Editing a minibinder against the chromophore lyase CpcS/CpeS

An arginine juts from a helix of the cyanobacterial chromophore lyase CpcS/CpeS, a positive charge with leucines for neighbours. That helix and an adjoining stretch of beta sheet form the site for a 78-residue minibinder built from three helices. Every structure and every outcome described here is a computational prediction, not a measurement.

The target sequence is: MADLSGTWLGTYWQEGVPTRFEATLLQSGNTLTGRILDDNYLGEASLTGEVVGRRISFVKRYLTGSHHSISYTGTVSESEDFMQGQWSISRVGSGSWEAHRGGENLMVELQTRLADRVPASVGASALSQ

The starting binder is: MPMTPEERRKRRELEKLGIYALAVARQTKDPKIEDELDEKILAIVELLKRPGAFRSDEYKDLMNDLERFAERVAKENQ

Backbone model:
Amino acid sequence: MADLSGTWLGTYWQEGVPTRFEATLLQSGNTLTGRILDDNYLGEASLTGEVVGRRISFVKRYLTGSHHSISYTGTVSESEDFMQGQWSISRVGSGSWEAHRGGENLMVELQTRLADRVPASVGASALSQ
Amino acid sequence: MPMTPEERRKRRELEKLGIYALAVARQTKDPKIEDELDEKILAIVELLKRPGAFRSDEYKDLMNDLERFAERVAKENQ
């Protein structure tokens, strides 16, 4: 069973414009709650939703202003340190989002991306010497 | 002595900026942009290996470089 509790660093795209956010999630069984802080003027929002298997679904509702709601759906990676999906606001629009588990996992994520980096000039032919 | 609280904060800020740049670069689906990002990720990893790196101008330069990269790539992908 996936456990998504903890801190997440995310980005969502609206009309091609990325916005960073940080989320703190608490999962109890299939129930998901939490808080999201956008890196913009909209600020803090609450999060309620669920996780079933590796599928995540939640509603984000800003705590100030219009209190409008955004529907987020997505999938959680097998490693449970990455997730991505789509957001939508009914009859207004939609876009993509992704999130990476915070804490010590950030460095691991960066190092993992470098693991497959092998310049062509240094590859297997260089090692045969 | 382990890293000071200030050094840990700087490390975390650099890591967060790196992850953001990765997200922005990956969204473009442009291999040239992702190659450019990989060089910056290497710089991050190498910086983090050196004791005391966060007390130098090198940290500030890398932070600025990543911020400009992410801003440029985000604009180009709009």

The binder's first helix lies across the target's sheet and reaches the target's helix, while its second runs along that helix and its third approaches target Pro18. Each variant is compared with the template, meaning the best design so far, which at first is the starting binder.

What happens with Leu37 to Glu? This leucine in the binder's second helix only grazes target Arg113. The edit is predicted to be deleterious. The glutamate finds no stable partner, and binder Leu42 loses its contact with target Leu114. Placing an acid near an arginine evidently does not guarantee a salt bridge.

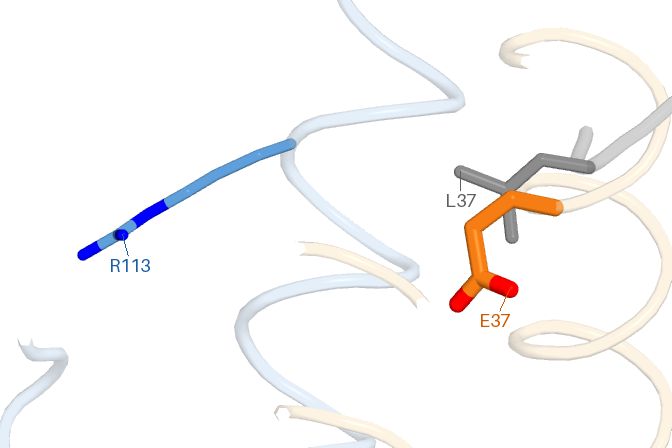
Leu37 to Glu beside target Arg113, with the old side chain in gray, the new one in orange and the target in blue. Throughout, dashed lines are the polar contacts of just the one model drawn; the text follows the consensus of the predictions, so the two can differ.

How does Leu22 to Tyr fare? The leucine, in the binder's first helix, rests against target Arg113. This variant is inferior by the score. Tyrosine keeps that contact and also reaches target His100 and Leu110, so the contacts alone do not explain the result. Perhaps the ring and its hydroxyl are awkward to bury here.

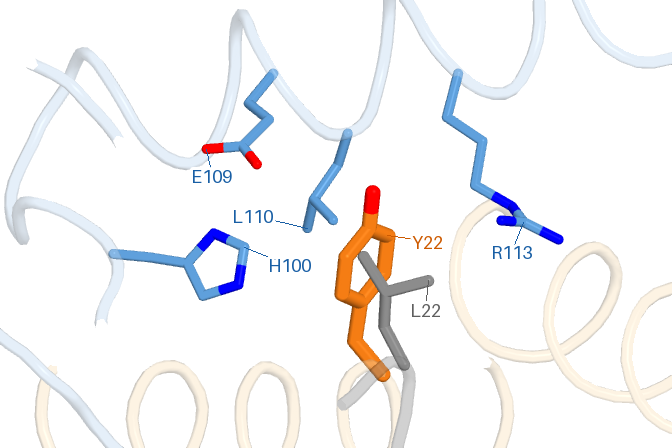
Leu22 to Tyr among target His100, Glu109, Leu110 and Arg113.

What about reversing a charge with Glu34 to Lys? In the template, this second-helix glutamate forms a salt bridge with target Arg113. The reversal is expected to reduce affinity. Lysine makes no lasting contact with the target, probably because the arginine repels it.

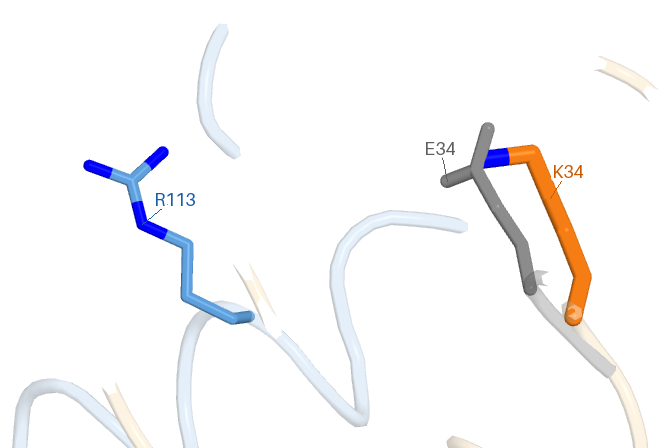
Glu34 to Lys with target Arg113.

What does Ala23 to Asp do? The alanine sits on the binder's first helix, with its methyl group against Glu98 of the target's sheet. The edit is predicted to be strongly deleterious, and the binder can no longer be placed reliably. A likely cause is that it presses one carboxylate against another in a tight space.

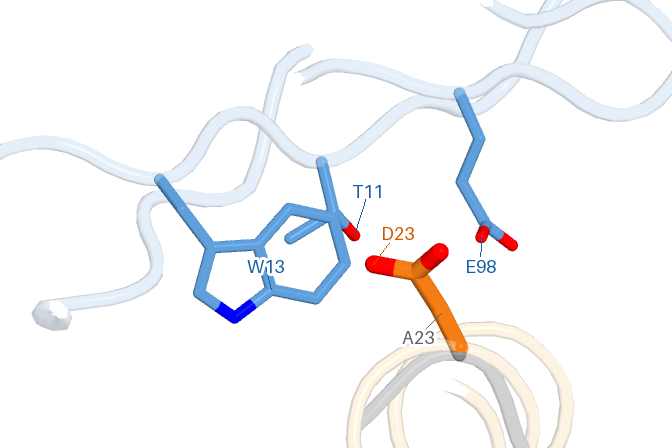
Ala23 to Asp, laid onto the template's pose, with target Thr11, Trp13 and Glu98.

And Ala23 to Met? This puts a long, uncharged side chain where the alanine meets target Glu98. It is expected to hurt badly, again leaving no convincing arrangement of the complex. Since an acid and a hydrophobic residue both fare so poorly, size looks like the shared problem.

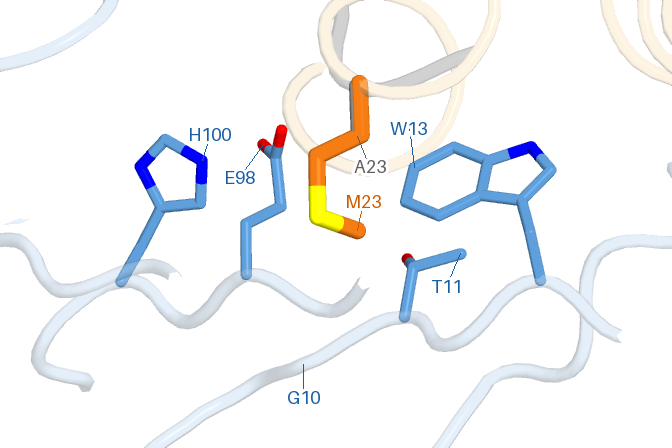
Ala23 to Met, laid onto the template's pose, near target Thr11, Trp13, Glu98 and His100.

What comes of pairing Leu17 to Ile with Arg26 to Pro? Both are in the binder's first helix, where Leu17 brushes target Arg20, and Arg26 forms a salt bridge with target Glu98 while lying close to target Arg113. The pair is far inferior by the score, and its position on the target is uncertain. Proline, which interrupts a helix's backbone hydrogen bonds, is the natural suspect, though this variant cannot separate the edits.

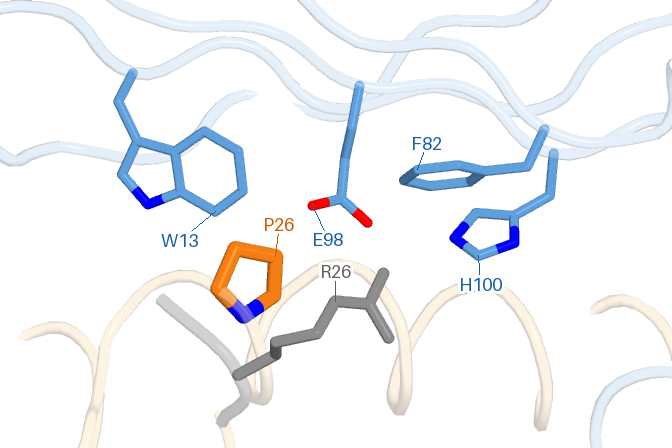
Arg26 to Pro, laid onto the template's pose, with target Trp13, Phe82, Glu98 and His100.

How do Leu22 to Gln and Ala23 to Leu work together? The original residues touch target Arg113 and Glu98, respectively. The combination is expected to reduce affinity sharply, and no dependable binding mode emerges. Crowding at binder position 23 would fit the earlier variants, although the polar glutamine may contribute.

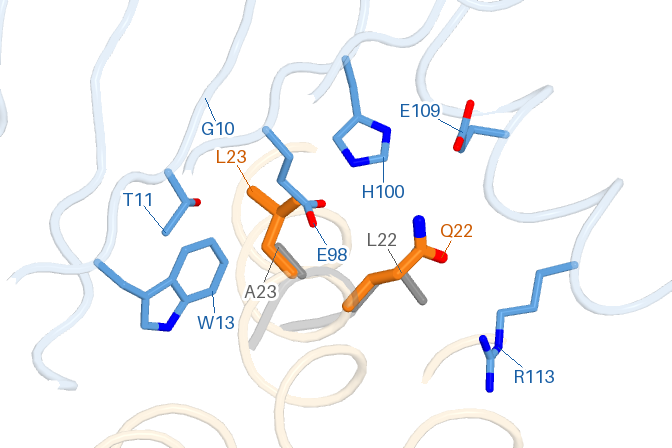
Leu22 to Gln and Ala23 to Leu, laid onto the template's pose, near target Trp13, Glu98, His100 and Arg113.

What follows from Gln27 to Leu plus Asp38 to Met? Binder Gln27 lies against target Trp13 and hydrogen bonds to target Ser96, while binder Asp38 forms a salt bridge with target Arg113. Together the edits are predicted to be highly deleterious, with the binder's placement unresolved. Neither new side chain could make those polar interactions, but which edit matters more is unknown.

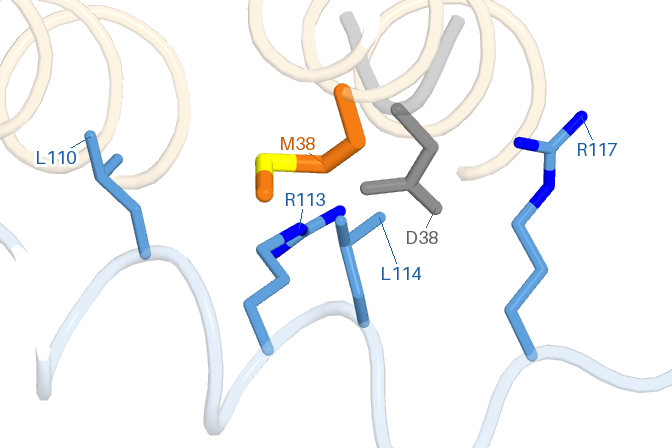
Asp38 to Met, laid onto the template's pose, with target Leu110, Arg113, Leu114 and Arg117.

What is the effect of Tyr20 to Gln? This first-helix tyrosine lies over Thr11 and Arg20 of the target's sheet. The edit is expected to hurt a great deal, and the complex loses its well-defined geometry. A broad aromatic ring presumably covers the sheet in a way that a slim, flexible glutamine cannot.

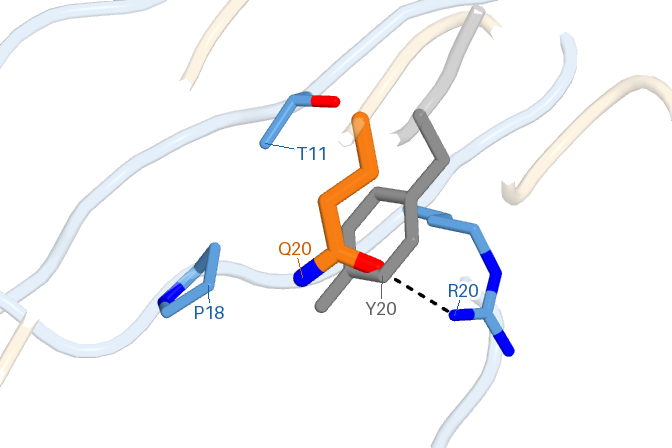
Tyr20 to Gln with target Thr11, Pro18 and Arg20.

Where does Ile41 to Glu lead? The isoleucine, on the binder's second helix, nestles against target Leu110 and Leu114. By the score, the variant is inferior. Glutamate still touches those leucines and gains a salt bridge with target Arg113, but binder Glu34 loses its own, and binder Ile19 parts from target Leu110. The edit seems merely to swap the arginine's partner, at the cost of putting charge on a greasy patch.

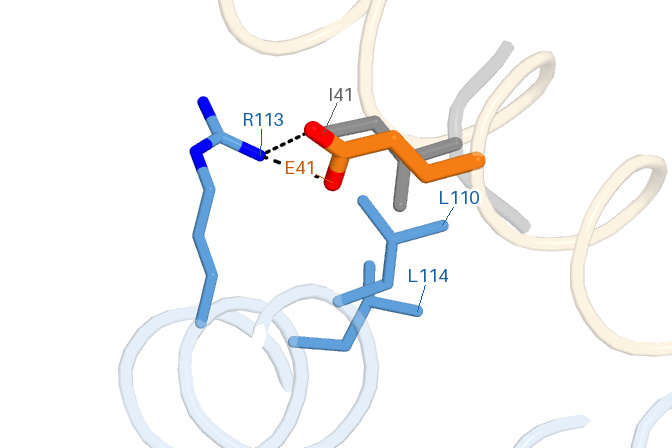
Ile41 to Glu with target Leu110, Arg113 and Leu114.

What if Leu17 to Val accompanies Asp38 to Tyr? The binder's leucine skims target Arg20, and its aspartate pairs with target Arg113. This combination is predicted to be neutral, so the template stays. Valine remains at the fringe, tyrosine settles against target Leu114 and Ala115, and the binder shifts. Its first helix gains contacts with target Leu9, Met107 and Leu110, while its second loses some packing and the salt bridge from Glu34 as well. New hydrophobic contacts may roughly offset the losses.

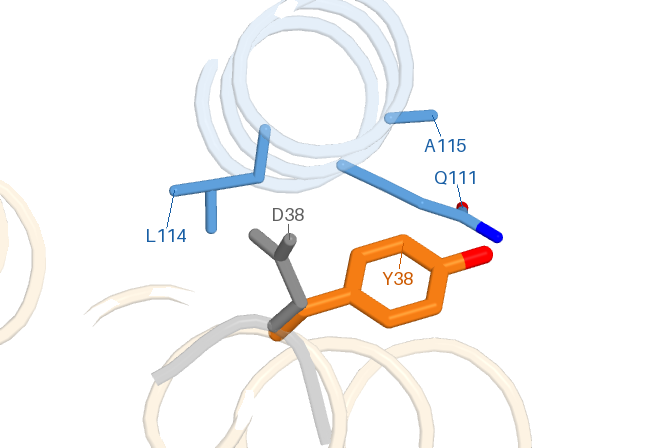
Asp38 to Tyr, with the old binder laid onto the new pose, beside target Gln111, Leu114 and Ala115.

How about Glu34 to Asn with Val45 to Phe? On the binder's second helix, Glu34 pairs with target Arg113, and Val45 touches target Met107 and Gln111. These edits are expected to reduce affinity. Asparagine hydrogen bonds to the arginine, and phenylalanine adds target Leu110 and Leu114 to the valine's contacts. The lost charge pair or the added bulk could be responsible.

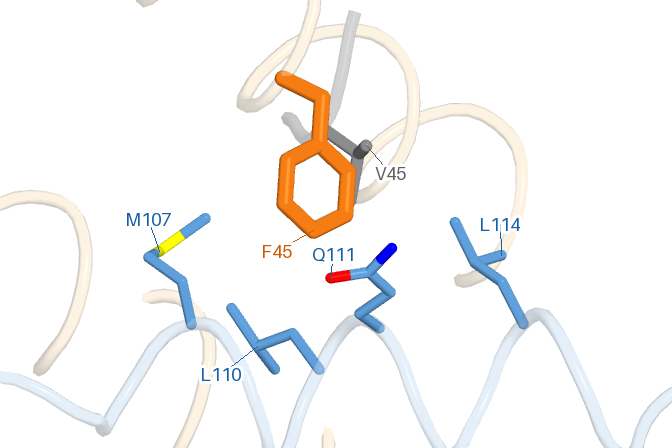
Val45 to Phe with target Met107, Leu110, Gln111 and Leu114.

What do Leu17 to His and Ala74 to Glu bring? Binder Leu17 makes only glancing contact with target Arg20, and Ala74, in the binder's third helix, meets target Pro18. The variant is far inferior by the score. Both new residues keep those contacts, and binder Gln78 loses target Val17, which hardly explains so large a drop. Replacing nonpolar side chains with polar ones might unsettle the binder's own fold.

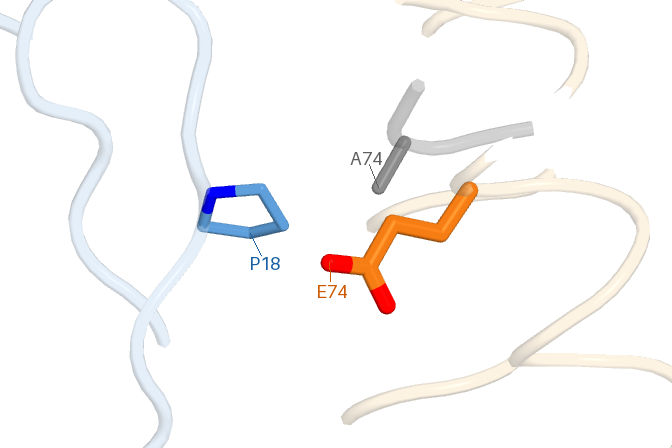
Ala74 to Glu beside target Pro18.

What happens when Tyr20 to Arg joins Leu22 to Glu? The binder's tyrosine covers target Thr11 and Arg20, and its leucine leans on target Arg113. The pair is predicted to be severely deleterious, with no trustworthy docking. Removing the ring was enough to do this before, and a new positive charge near target Arg20 may add trouble, but the glutamate's share is unknown.

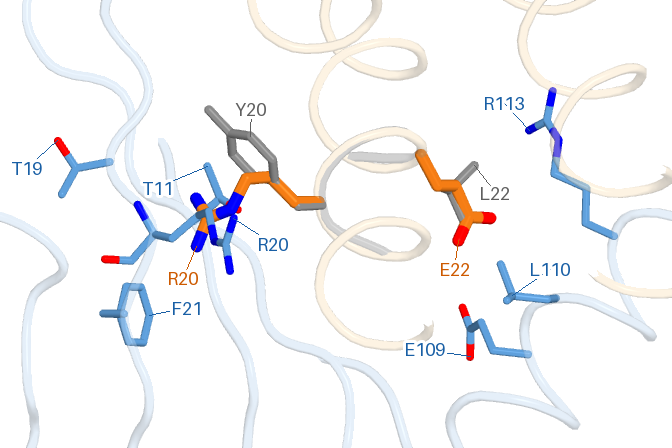
Tyr20 to Arg and Leu22 to Glu, laid onto the template's pose, near target Thr11, Arg20, Glu109 and Arg113.

How does Arg26 to His turn out? The binder's arginine forms a salt bridge with target Glu98 but sits near the like charge of target Arg113. The edit is expected to enhance affinity, and this variant becomes the template. Histidine hydrogen bonds to target Glu98, binder Ile19 gains target Leu9, and binder Leu22 gains target His100. Being shorter and mostly uncharged, histidine plausibly keeps a polar link while easing the repulsion.

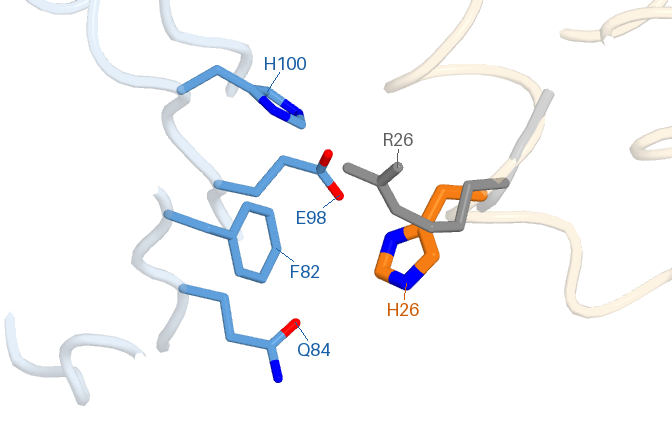
Arg26 to His with target Phe82, Gln84, Glu98 and His100.

With His26 in place, what do Glu15 to Asp and Leu22 to Met do? Binder Glu15 lies against target Leu106 and Met107 and hydrogen bonds to the latter's backbone, while binder Leu22 touches target His100 and Arg113. The pair is expected to hurt. Aspartate retains only target Leu106, methionine trades target Arg113 for Leu110, and binder Gln27 loses its hydrogen bond to target Ser96. The shorter acid may lack the reach, though either edit could be at fault.

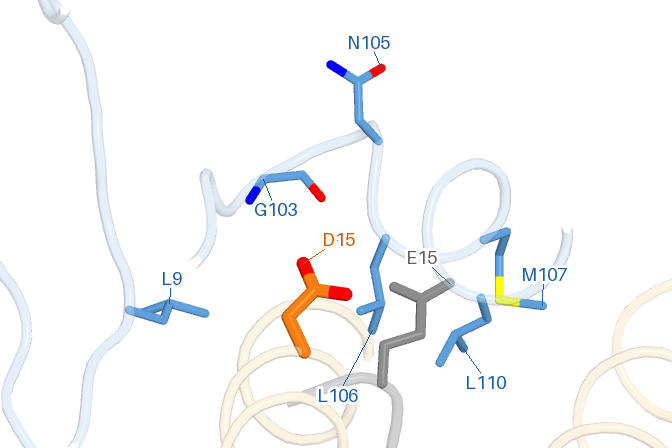
Glu15 to Asp near target Gly103, Asn105, Leu106 and Met107.

What about Ala23 to Gln together with Ala74 to Arg? These binder alanines face target Glu98 and Pro18, respectively. A large loss of affinity is expected, and the binder finds no clear resting place. That agrees with every other enlargement at position 23, although the arginine may also be costly.

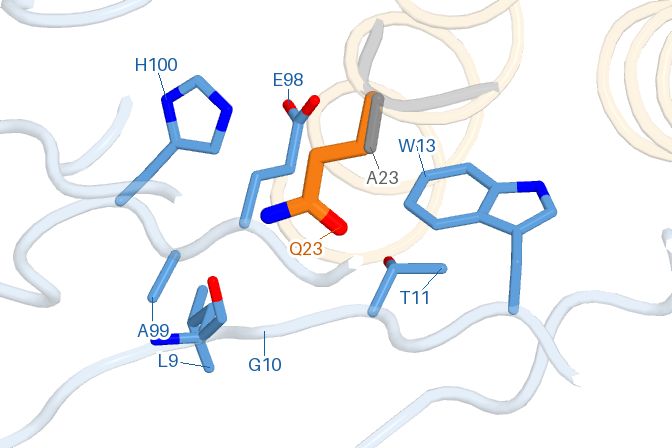
Ala23 to Gln, laid onto the template's pose, near target Thr11, Trp13, Glu98 and His100.

What results from Gly18 to Thr with Ile19 to Val? In the binder's first helix, Gly18 just reaches target Leu110, and Ile19 sits against target Leu9, His100 and Leu110. The pair is predicted to be strongly beneficial and is carried into the template. Threonine now rests on target Leu110, while valine contacts target Leu9, His100 and Leu106. Binder Ala23 gains target Thr11 and Trp13, and binder Glu15 hydrogen bonds to the backbone of target Gly103 while leaving target Met107. Binder Gln27 gives up its bond to target Ser96. Adding bulk at one position and trimming it at the next may seat the helix more snugly, but neither edit can be credited alone.

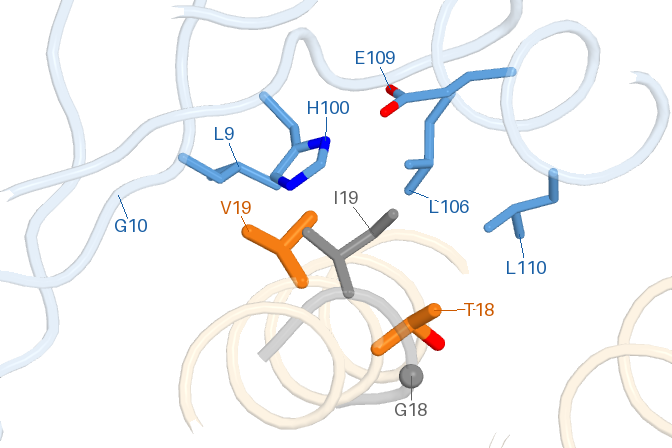
Gly18 to Thr and Ile19 to Val among target Leu9, His100, Leu106 and Leu110.

The best design overall carries Gly18 to Thr, Ile19 to Val and Arg26 to His. It is far superior to the start by the score, and its interface is predicted with confidence.

Its sequence is: MPMTPEERRKRRELEKLTVYALAVAHQTKDPKIEDELDEKILAIVELLKRPGAFRSDEYKDLMNDLERFAERVAKENQ

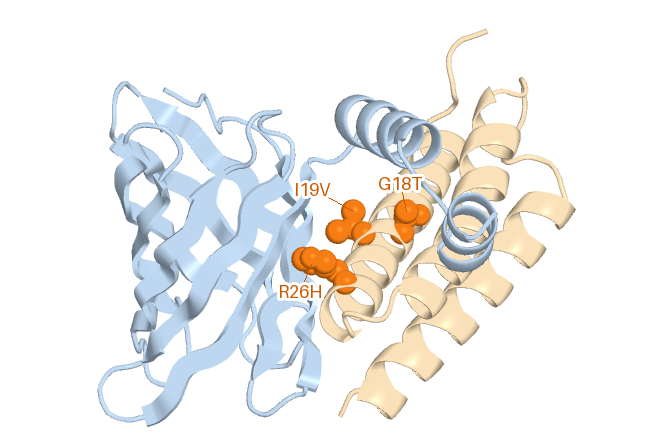
The final complex, with the target in pale blue, the binder in pale orange and the side chains that differ from the start as orange spheres.

What does this target want from a binder? The predictions favor a first helix that fits closely against the sheet, with a small alanine at binder position 23 and an aromatic tyrosine at 20. They favor threonine and valine together at 18 and 19, facing the target's Leu9, Leu106 and Leu110, and leucine at 22. At 26 they prefer histidine, which engages target Glu98 without bringing a full positive charge close to target Arg113.

On the second helix, the predictions favor a hydrophobic residue at 41 against the target's leucines, and the best design extends that stripe with Leu42, Val45 and Leu48. Acids at 34 and 38 suit target Arg113, although a shifted arrangement does about as well without those salt bridges. The things to avoid are bulk at 23, loss of the ring at 20, a positive charge at 34 and new acids at 37 or 41. Proline at 26 and charged residues at 74 are also suspect, though seen only in paired edits. Extra contacts alone are a poor guide, since the predictions seem to reward side chains that match both the space and the charge around them.